# Mutating a minibinder against YaaA

The target is the peroxide stress protein YaaA from Campylobacterota.

Target sequence: MHILFAPSEAKIQGGYESKIQFCFDIERRPILQKYDDVIKNGTLEEKLKLFGTKEPVEVDIFNSPTKKAIERYHGVAYEYLDYASLHPLHQEFIDNHLIIFSNLFGPLCARDLIPFYKLKQGEAVGGIKPEKFYAPLCKNLHLDSEILDLRAGYYEKFYKPAFAVKMKFIKNGKVVSHWAKAYRGMVLRQIAIHNIDSFKKLRDFTFEGLRLKEIISKKNEEIWVMEII

Starting binder sequence: MDKEILRKFLKELRKEQEKLKVFIEENNLSAEEMFEETFKFIKKGKKLVRKYARNPEDYEELAAILYKFVREIWNFQFELLEKR

Backbone model:
């Protein structure tokens, strides 16, 4: 089973003296070169818009330290996943099953080695819209296993699986959009701890703090309505 | 896991959880503010996990307990928001 995940706006600085490593062989150079051109030759205003920050940020995607993609991000979902506190065997599960969709880099395995970067969600890179650039490239990913899609909103535009299970989180009959990122992280954590690598295991598993209330079946997806208990 | 380690961890974590509940109620926090304050609690809880964990098994187990405490806080927050 592959698990699809969103990145975070917040990223951890630093890394190791290691080179960029991607598990997917897709042509990223056009958008990465445009990004580097804006960093080196853009106005302050252009860079601040690109980053979505009030102050300039030091970025050099070709000449800076790298670390695993799963360790680069630290937004809400990543805080509740808490990869660092997982046993090494359960970290290995994430390394092998999680696919993170970056706006700048497109699809990443959790173990891919990436540099620090900043790119505001929805922002164009030198006139290139990341979702329009990557969507046709991602059609060639050939993810042949079952797909649990824990992405939301913008990052769904990058890749449309032929079939996926998705989750919606509710409390007292209402969608809990403020907590949804946190619950996606906690679901992924429990999946890793319990080695849930198939739809059969996923259906047979009871998540702590959640109850499967309803399955909404559509042509290309099942939406599991997860009730917070 | 060592029972004494677990007892000390739970005592400190419960103390921090109660402080958070009191703060949320006394300040009539919005949903977004409650979420932000819960994030601060988790950072403190992760420091406590690191303080007491002796090995990877302890680390994962103590973190699982932290997230149970977080779910208790969320249920408390949902109840407060429902009363408004």
């Amino acid at each position: 089973m592959h698990i699809l995940f969103a990145p975070s706006e917040a990223k951890i600085q630093g890394g190791y003296e290691s080179k960029i490593q991607f598990c997917f062989d897709i042509e990223r150079r056009p958008i990465l070169q445009k990004y580097d051109d804006v960093i080196k030759n853009g106005t302050l205003e252009e860079k601040l818009k690109l980053f979505g920050t009030k102050e300039p940020v030091e970025v050099d995607i070709f000449n800076s330290p790298t670390k695993k993609a799963i360790e680069r991000y630290h937004g809400v979902a990543y805080e509740y996943l808490d990869y660092a506190s997982l046993h090494p065997l359960h970290q290995e599960f994430i390394d092998n099953h999680l696919i993170i969709f970056s706006n700048l880099f497109g699809p990443l395995c959790a173990r891919d080695l990436i540099p620090f970067y900043k790119l505001k969600q929805g922002e164009a890179v030198g006139g290139i819209k990341p979702e329009k650039f990557y969507a046709p490239l991602c059609k060639n990913l050939h993810l042949d296993s079952e797909i649990l899609d824990l992405r939301a909103g913008y990052y769904e535009k990058f890749y449309k699986p032929a079939f996926a299970v998705k989750m919606k989180f509710i409390k007292n009959g209402k969608v809990v959009s403020h907590w949804a990122k946190a619950y996606r992280g906690m679901v992924l954590r429990q999946i890793a701890i319990h080695n849930i690598d198939s739809f059969k295991k996923l259906r047979d598993f009871t998540f702590e703090g959640l109850r499967l209330k309803e399955i909404i079946s559509k042509k290309n997806e099942e939406i599991w309505v997860m009730e917070i208990i | 896991m060592d029972k004494e380690i677990l007892r000390k961890f739970l005592k400190e974590l419960r103390k921090e959880q109660e402080k958070l509940k009191v703060f949320i109620e006394e300040n009539n926090l919005s949903a977004e503010e409650m979420f932000e304050e819960t994030f601060k609690f988790i950072k403190k809880g992760k420091k406590l996990v690191r303080k007491y964990a002796r090995n990877p098994e302890d680390y994962e187990e103590l973190a699982a307990i932290l997230y149970k405490f977080v779910r208790e806080i969320w249920n408390f927050q949902f109840e407060l928001l429902e009363k408004r």

All structures and outcomes here are computational predictions, judged at the interface rather than measured.

## 1. Glutamine 77 to valine, glutamate 82 to leucine

Mutating the binder's glutamine 77 to valine and glutamate 82 to leucine is predicted to diminish binding sharply. Val77 rests against target Trp179, which Gln77 only grazes, but Leu82 cannot keep the hydrogen bond that Glu82 makes to target Asn172. Losing that bond may matter, as may valine's low preference for helices. The starting design remains the parent sequence.

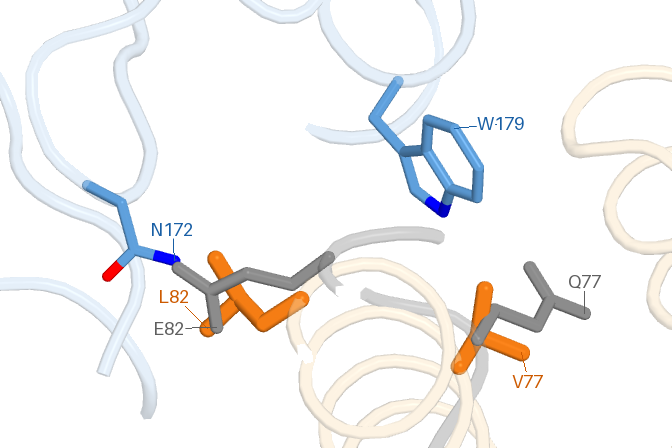
Glutamine 77 to valine and glutamate 82 to leucine, with old side chains in gray, new ones in orange, and target Asn172 and Trp179 in blue. In every panel, a dashed line is a polar contact in that particular model; only those that persist from model to model count as bonds in the text.

## 2. Alanine 31 to isoleucine, lysine 46 to glutamine

With alanine 31 to isoleucine and lysine 46 to glutamine, predicted affinity is essentially unchanged. The larger Ile31 reaches target His178 and Trp179, while Gln46 gives up the lysine's salt bridges to target Glu79 and Asp82. Binder Lys43 now pairs with Glu79, so gains and losses may cancel. Neither mutation is kept.

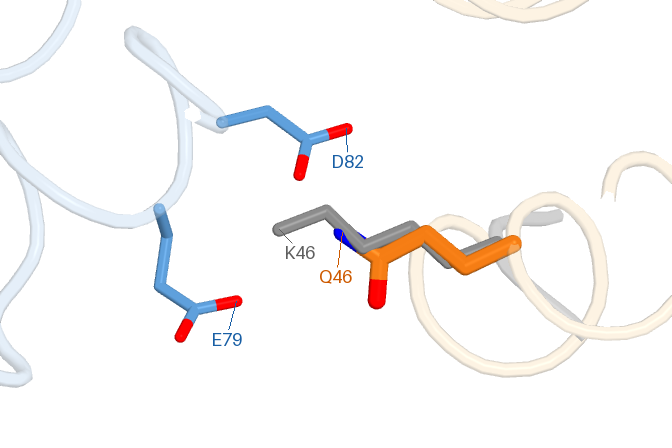
Lysine 46 to glutamine, beside target Glu79 and Asp82.

## 3. Glutamate 32 to aspartate, lysine 46 to asparagine

The mutant combining glutamate 32 to aspartate with lysine 46 to asparagine is a far poorer predicted binder and is dropped. It cannot be placed reliably on the target, so its contacts are unknown. Both side chains become shorter, which could pull position 32 away from target His178 and position 46 away from target Glu79 and Asp82.

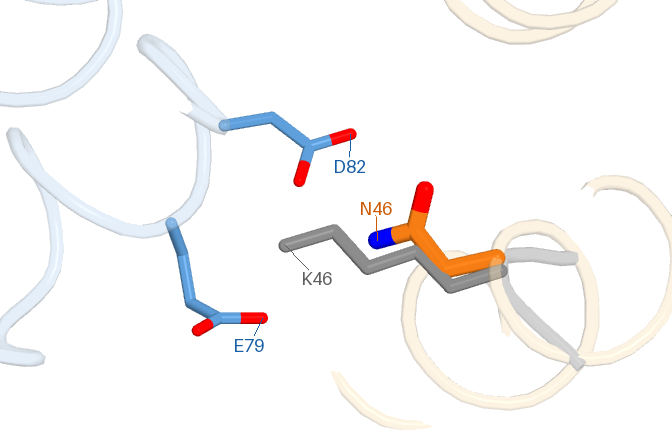
Lysine 46 to asparagine, overlaid on the parent's pose near target Glu79 and Asp82.

## 4. Glutamate 57 to threonine, arginine 71 to leucine

Together, glutamate 57 to threonine and arginine 71 to leucine are predicted to boost binding. Polar contacts are lost at both sites: the hydrogen bond from Glu57 to target His87, and the salt bridge from Arg71 to target Glu208. However, Leu71 still lies against target Met186 and Glu208 and also reaches Tyr183 and Gly209, while binder Lys68 comes into contact with Glu208. Nonpolar packing may be worth more here than a salt bridge, whose partners must shed water to pair. This mutant becomes the parent sequence.

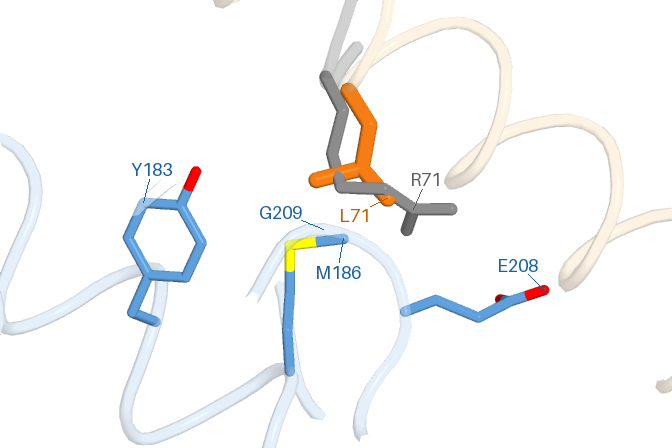
Arginine 71 to leucine, among target Tyr183, Met186, Glu208 and Gly209.

## 5. Lysine 46 to glutamine, tryptophan 74 to phenylalanine

Changing lysine 46 to glutamine and tryptophan 74 to phenylalanine is expected neither to help nor to hurt. Like the tryptophan, Phe74 touches target Tyr80, Trp179, Ala182, Tyr183 and Met186, suggesting that a smaller ring can cover this hydrophobic patch. Gln46 again loses the salt bridges, and binder Lys43 again takes up target Glu79. The parent sequence stays as it is.

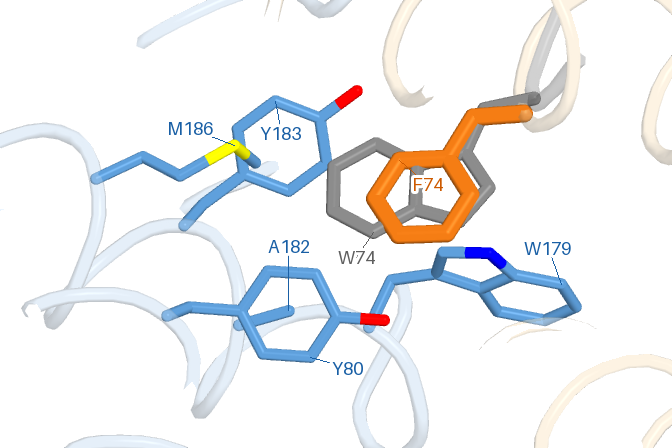
Tryptophan 74 to phenylalanine, facing target Tyr80, Trp179, Ala182, Tyr183 and Met186.

## 6. Tyrosine 59 to phenylalanine, glutamate 60 to aspartate

After tyrosine 59 to phenylalanine and glutamate 60 to aspartate, predicted affinity is much lower, and no trustworthy complex emerges. In the parent sequence, which is retained, Glu60 hydrogen-bonds to target His90 and the backbone of His87 while lying along Leu86 and Ile193. Aspartate keeps the charge but may be too short for those bonds. An effect from position 59, next to target Ser85, cannot be excluded.

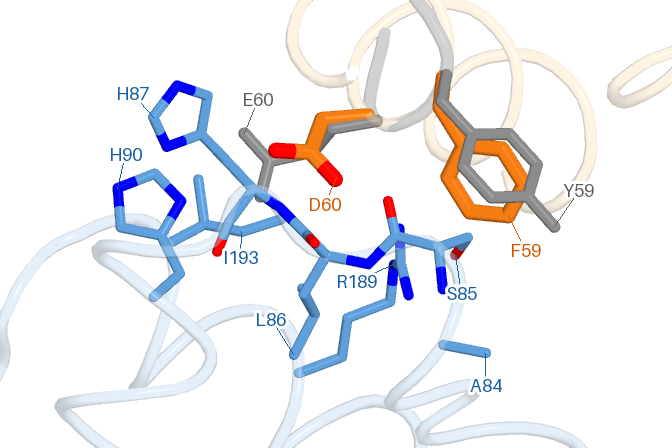
Tyrosine 59 to phenylalanine and glutamate 60 to aspartate, overlaid on the parent's pose with target Ser85, Leu86, His87, His90 and Ile193.

## 7. Phenylalanine 39 to leucine, phenylalanine 78 to alanine

A mutant with phenylalanine 39 to leucine and phenylalanine 78 to alanine underperforms badly in silico. Leu39 keeps target Tyr80 but loses Glu79, and Ala78 keeps target Lys171 but loses Trp179 and Ile228. Packing by binder Ala31, Phe35 and Tyr67 also thins. Removing both rings probably leaves too little surface buried, and both mutations are discarded.

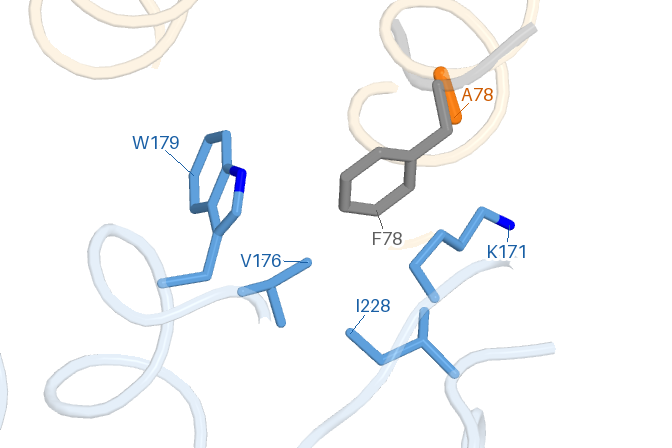
Phenylalanine 78 to alanine, near target Lys171, Val176, Trp179 and Ile228.

## 8. Glutamate 60 to tryptophan, phenylalanine 78 to tyrosine

Pairing glutamate 60 to tryptophan with phenylalanine 78 to tyrosine is expected to hurt greatly. The binder's placement is too uncertain to read contacts from. A bulky indole is unlikely to reproduce the glutamate's hydrogen bonds at target His87 and His90, and the tyrosine hydroxyl may sit poorly near target Trp179 and Ile228. Neither is carried forward.

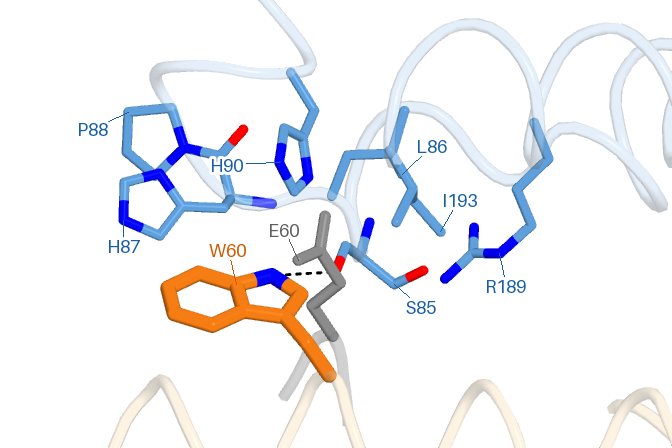
Glutamate 60 to tryptophan, with target Ser85, Leu86, His87, His90 and Ile193.

## 9. Alanine 63 to glutamate, phenylalanine 78 to tryptophan

Alanine 63 to glutamate plus phenylalanine 78 to tryptophan gives a much poorer predicted binder, again without a dependable model of the complex. Ala63 lies close to target Asp82, Ser85 and Arg189, where a glutamate could be crowded or repelled by the aspartate. Tryptophan may also be too large for the space Phe78 fills. The parent sequence stands.

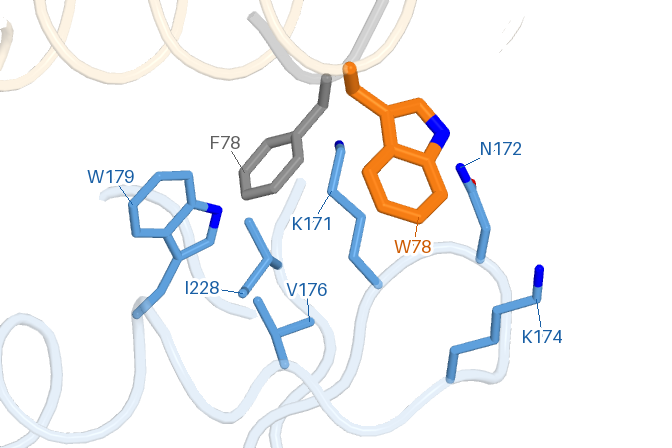
Phenylalanine 78 to tryptophan, with target Lys171, Asn172, Val176, Trp179 and Ile228.

## 10. Alanine 63 to serine, leucine 71 to serine

Mutating alanine 63 to serine and leucine 71 to serine is predicted to diminish binding. Ser63 makes the same glancing contacts as alanine. Ser71, by contrast, only brushes target Met186 and leaves Tyr183, Glu208 and Gly209, making the missing leucine the likelier cause. The mutant is set aside.

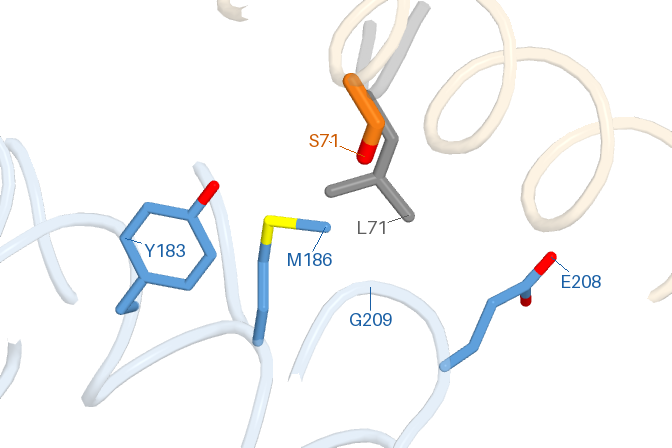
Leucine 71 to serine, among target Tyr183, Met186, Glu208 and Gly209.

## 11. Tyrosine 59 to lysine, tryptophan 74 to phenylalanine

With tyrosine 59 to lysine and tryptophan 74 to phenylalanine, predicted affinity is higher. Lys59 stays against target Ser85 and adds a hydrogen bond to the backbone of target Ala84, while Phe74 preserves the tryptophan's partners. Nearby, binder Gln77 gains a hydrogen bond to target Trp179, and binder Phe78 reaches target Val176.

The smaller ring may let its neighbors settle closer. However, Phe74 also appears in the neutral mutant 5 and is not tried alone, so neither mutation can take sole credit. Both enter the parent sequence.

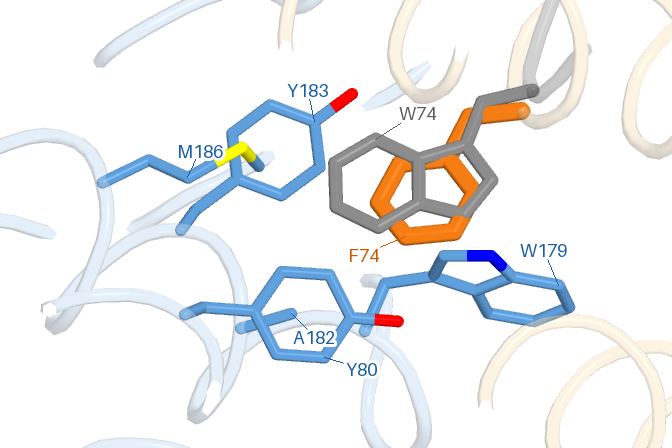
Tryptophan 74 to phenylalanine, with target Tyr80, Trp179, Ala182, Tyr183 and Met186.

## 12. Threonine 57 to serine, leucine 81 to phenylalanine

The mutant carrying threonine 57 to serine and leucine 81 to phenylalanine underperforms the parent sequence in silico and is not kept. Position 57 still skims target His87, and position 81 still leans on target Trp179. The contacts do not explain the decline.

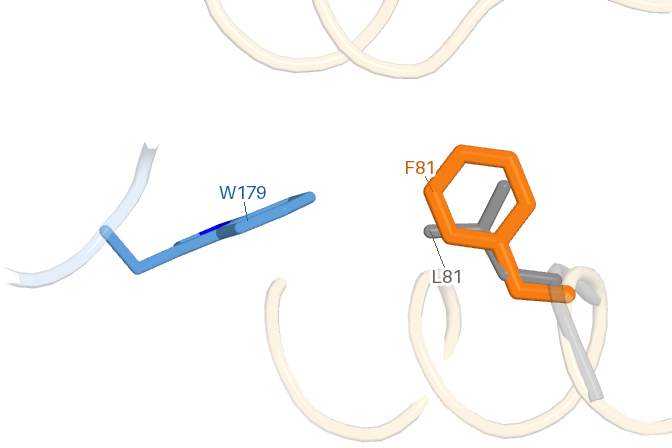
Leucine 81 to phenylalanine, beside target Trp179.

## 13. Leucine 71 to phenylalanine, phenylalanine 74 to lysine

Changing leucine 71 to phenylalanine and phenylalanine 74 to lysine is predicted to diminish binding severely. Phe71 keeps the leucine's partners. Lys74 leaves target Tyr80, Ala182 and Met186, extending to Ile228 and hydrogen-bonding to the backbone of Ile229. Binder Tyr67 also loses its hydrogen bond to target Asp82. A charge in place of a ring probably suits this hydrophobic patch poorly, although the bulk of Phe71 may contribute. The parent sequence is unchanged.

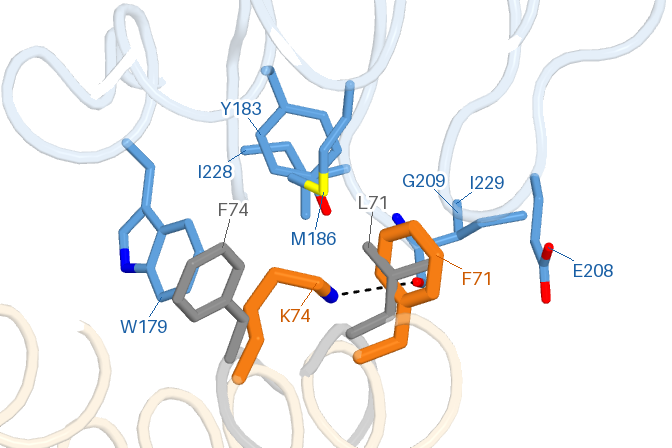
Leucine 71 to phenylalanine and phenylalanine 74 to lysine, with target Trp179, Tyr183, Met186, Glu208, Ile228 and Ile229.

## 14. Phenylalanine 74 to leucine, phenylalanine 78 to histidine

Combining phenylalanine 74 to leucine with phenylalanine 78 to histidine is expected to hurt. Leu74 reaches only target Trp179 and Tyr183. His78 gains a hydrogen bond to Tyr183 but loses target Val176 and Ile228, and binder Gln77 no longer bonds to Trp179. The new polar contact apparently does not repay these losses, so both phenylalanines stay.

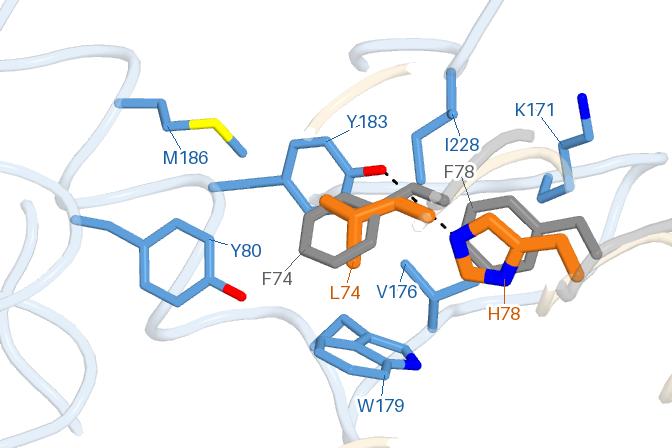
Phenylalanine 74 to leucine and phenylalanine 78 to histidine, with target Tyr80, Val176, Trp179, Tyr183, Met186 and Ile228.

## 15. Threonine 38 to glycine, isoleucine 42 to phenylalanine

Threonine 38 to glycine with isoleucine 42 to phenylalanine yields a better predicted binder. Phe42 covers target Glu79 as well as Tyr80, and Gly38, at the edge of Tyr80, may make room for the ring. Binder Met34 now meets target Trp179, while binder Tyr67 regains target Met186 and hydrogen-bonds to the Tyr80 backbone. These gains seem to outweigh a lost salt bridge to target Asp82 and lost hydrogen bonds to the backbones of target Ala84 and Ser85. Both mutations are kept.

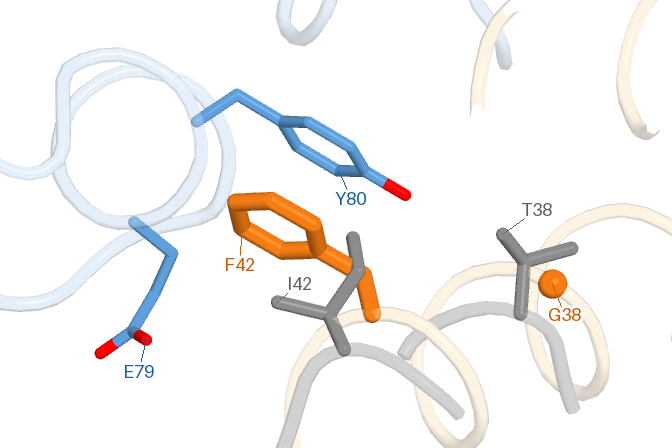
Threonine 38 to glycine and isoleucine 42 to phenylalanine, beside target Glu79 and Tyr80.

## What the predictions favor

Mutant 15 is the best design overall and a far better predicted binder than the start. It carries Gly38, Phe42, Thr57, Lys59, Leu71 and Phe74.

Final binder sequence: MDKEILRKFLKELRKEQEKLKVFIEENNLSAEEMFEEGFKFFKKGKKLVRKYARNPTDKEELAAILYKFVLEIFNFQFELLEKR

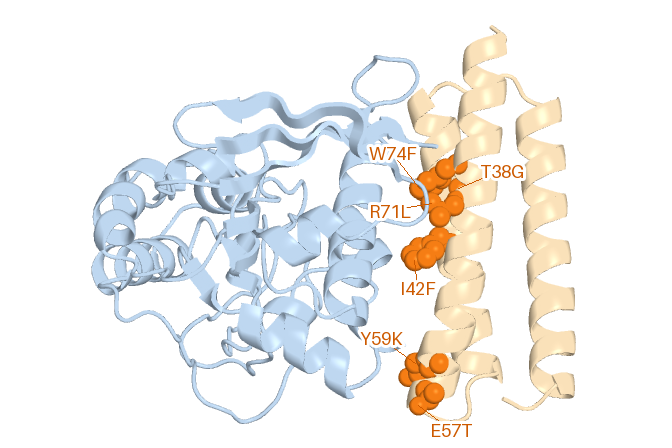
The final complex, with the target in pale blue, the binder in pale orange, and side chains that differ from the start as orange spheres.

Because the mutations come in pairs, preferences at single positions are inferences. The predictions chiefly favor broad nonpolar coverage of target Tyr80, Trp179, Tyr183 and Met186. On the binder's third helix, that means tyrosine at 67, leucine at 71, an aromatic ring at 74 and phenylalanine at 78. Phenylalanines at 35, 39 and 42 extend this surface from the second helix.

Around that core, the favored designs keep binder Glu60 bonded to target His87 and His90, binder Glu82 bonded to target Asn172, and a lysine near target Glu79. Binder position 59 accepts lysine, and position 63 is probably best left small.

The predictions argue against shortening or enlarging binder Glu60, shrinking Leu71 to serine, or putting lysine or leucine at 74. Phe78 is also best left alone, since every mutant that replaces it has lower predicted affinity.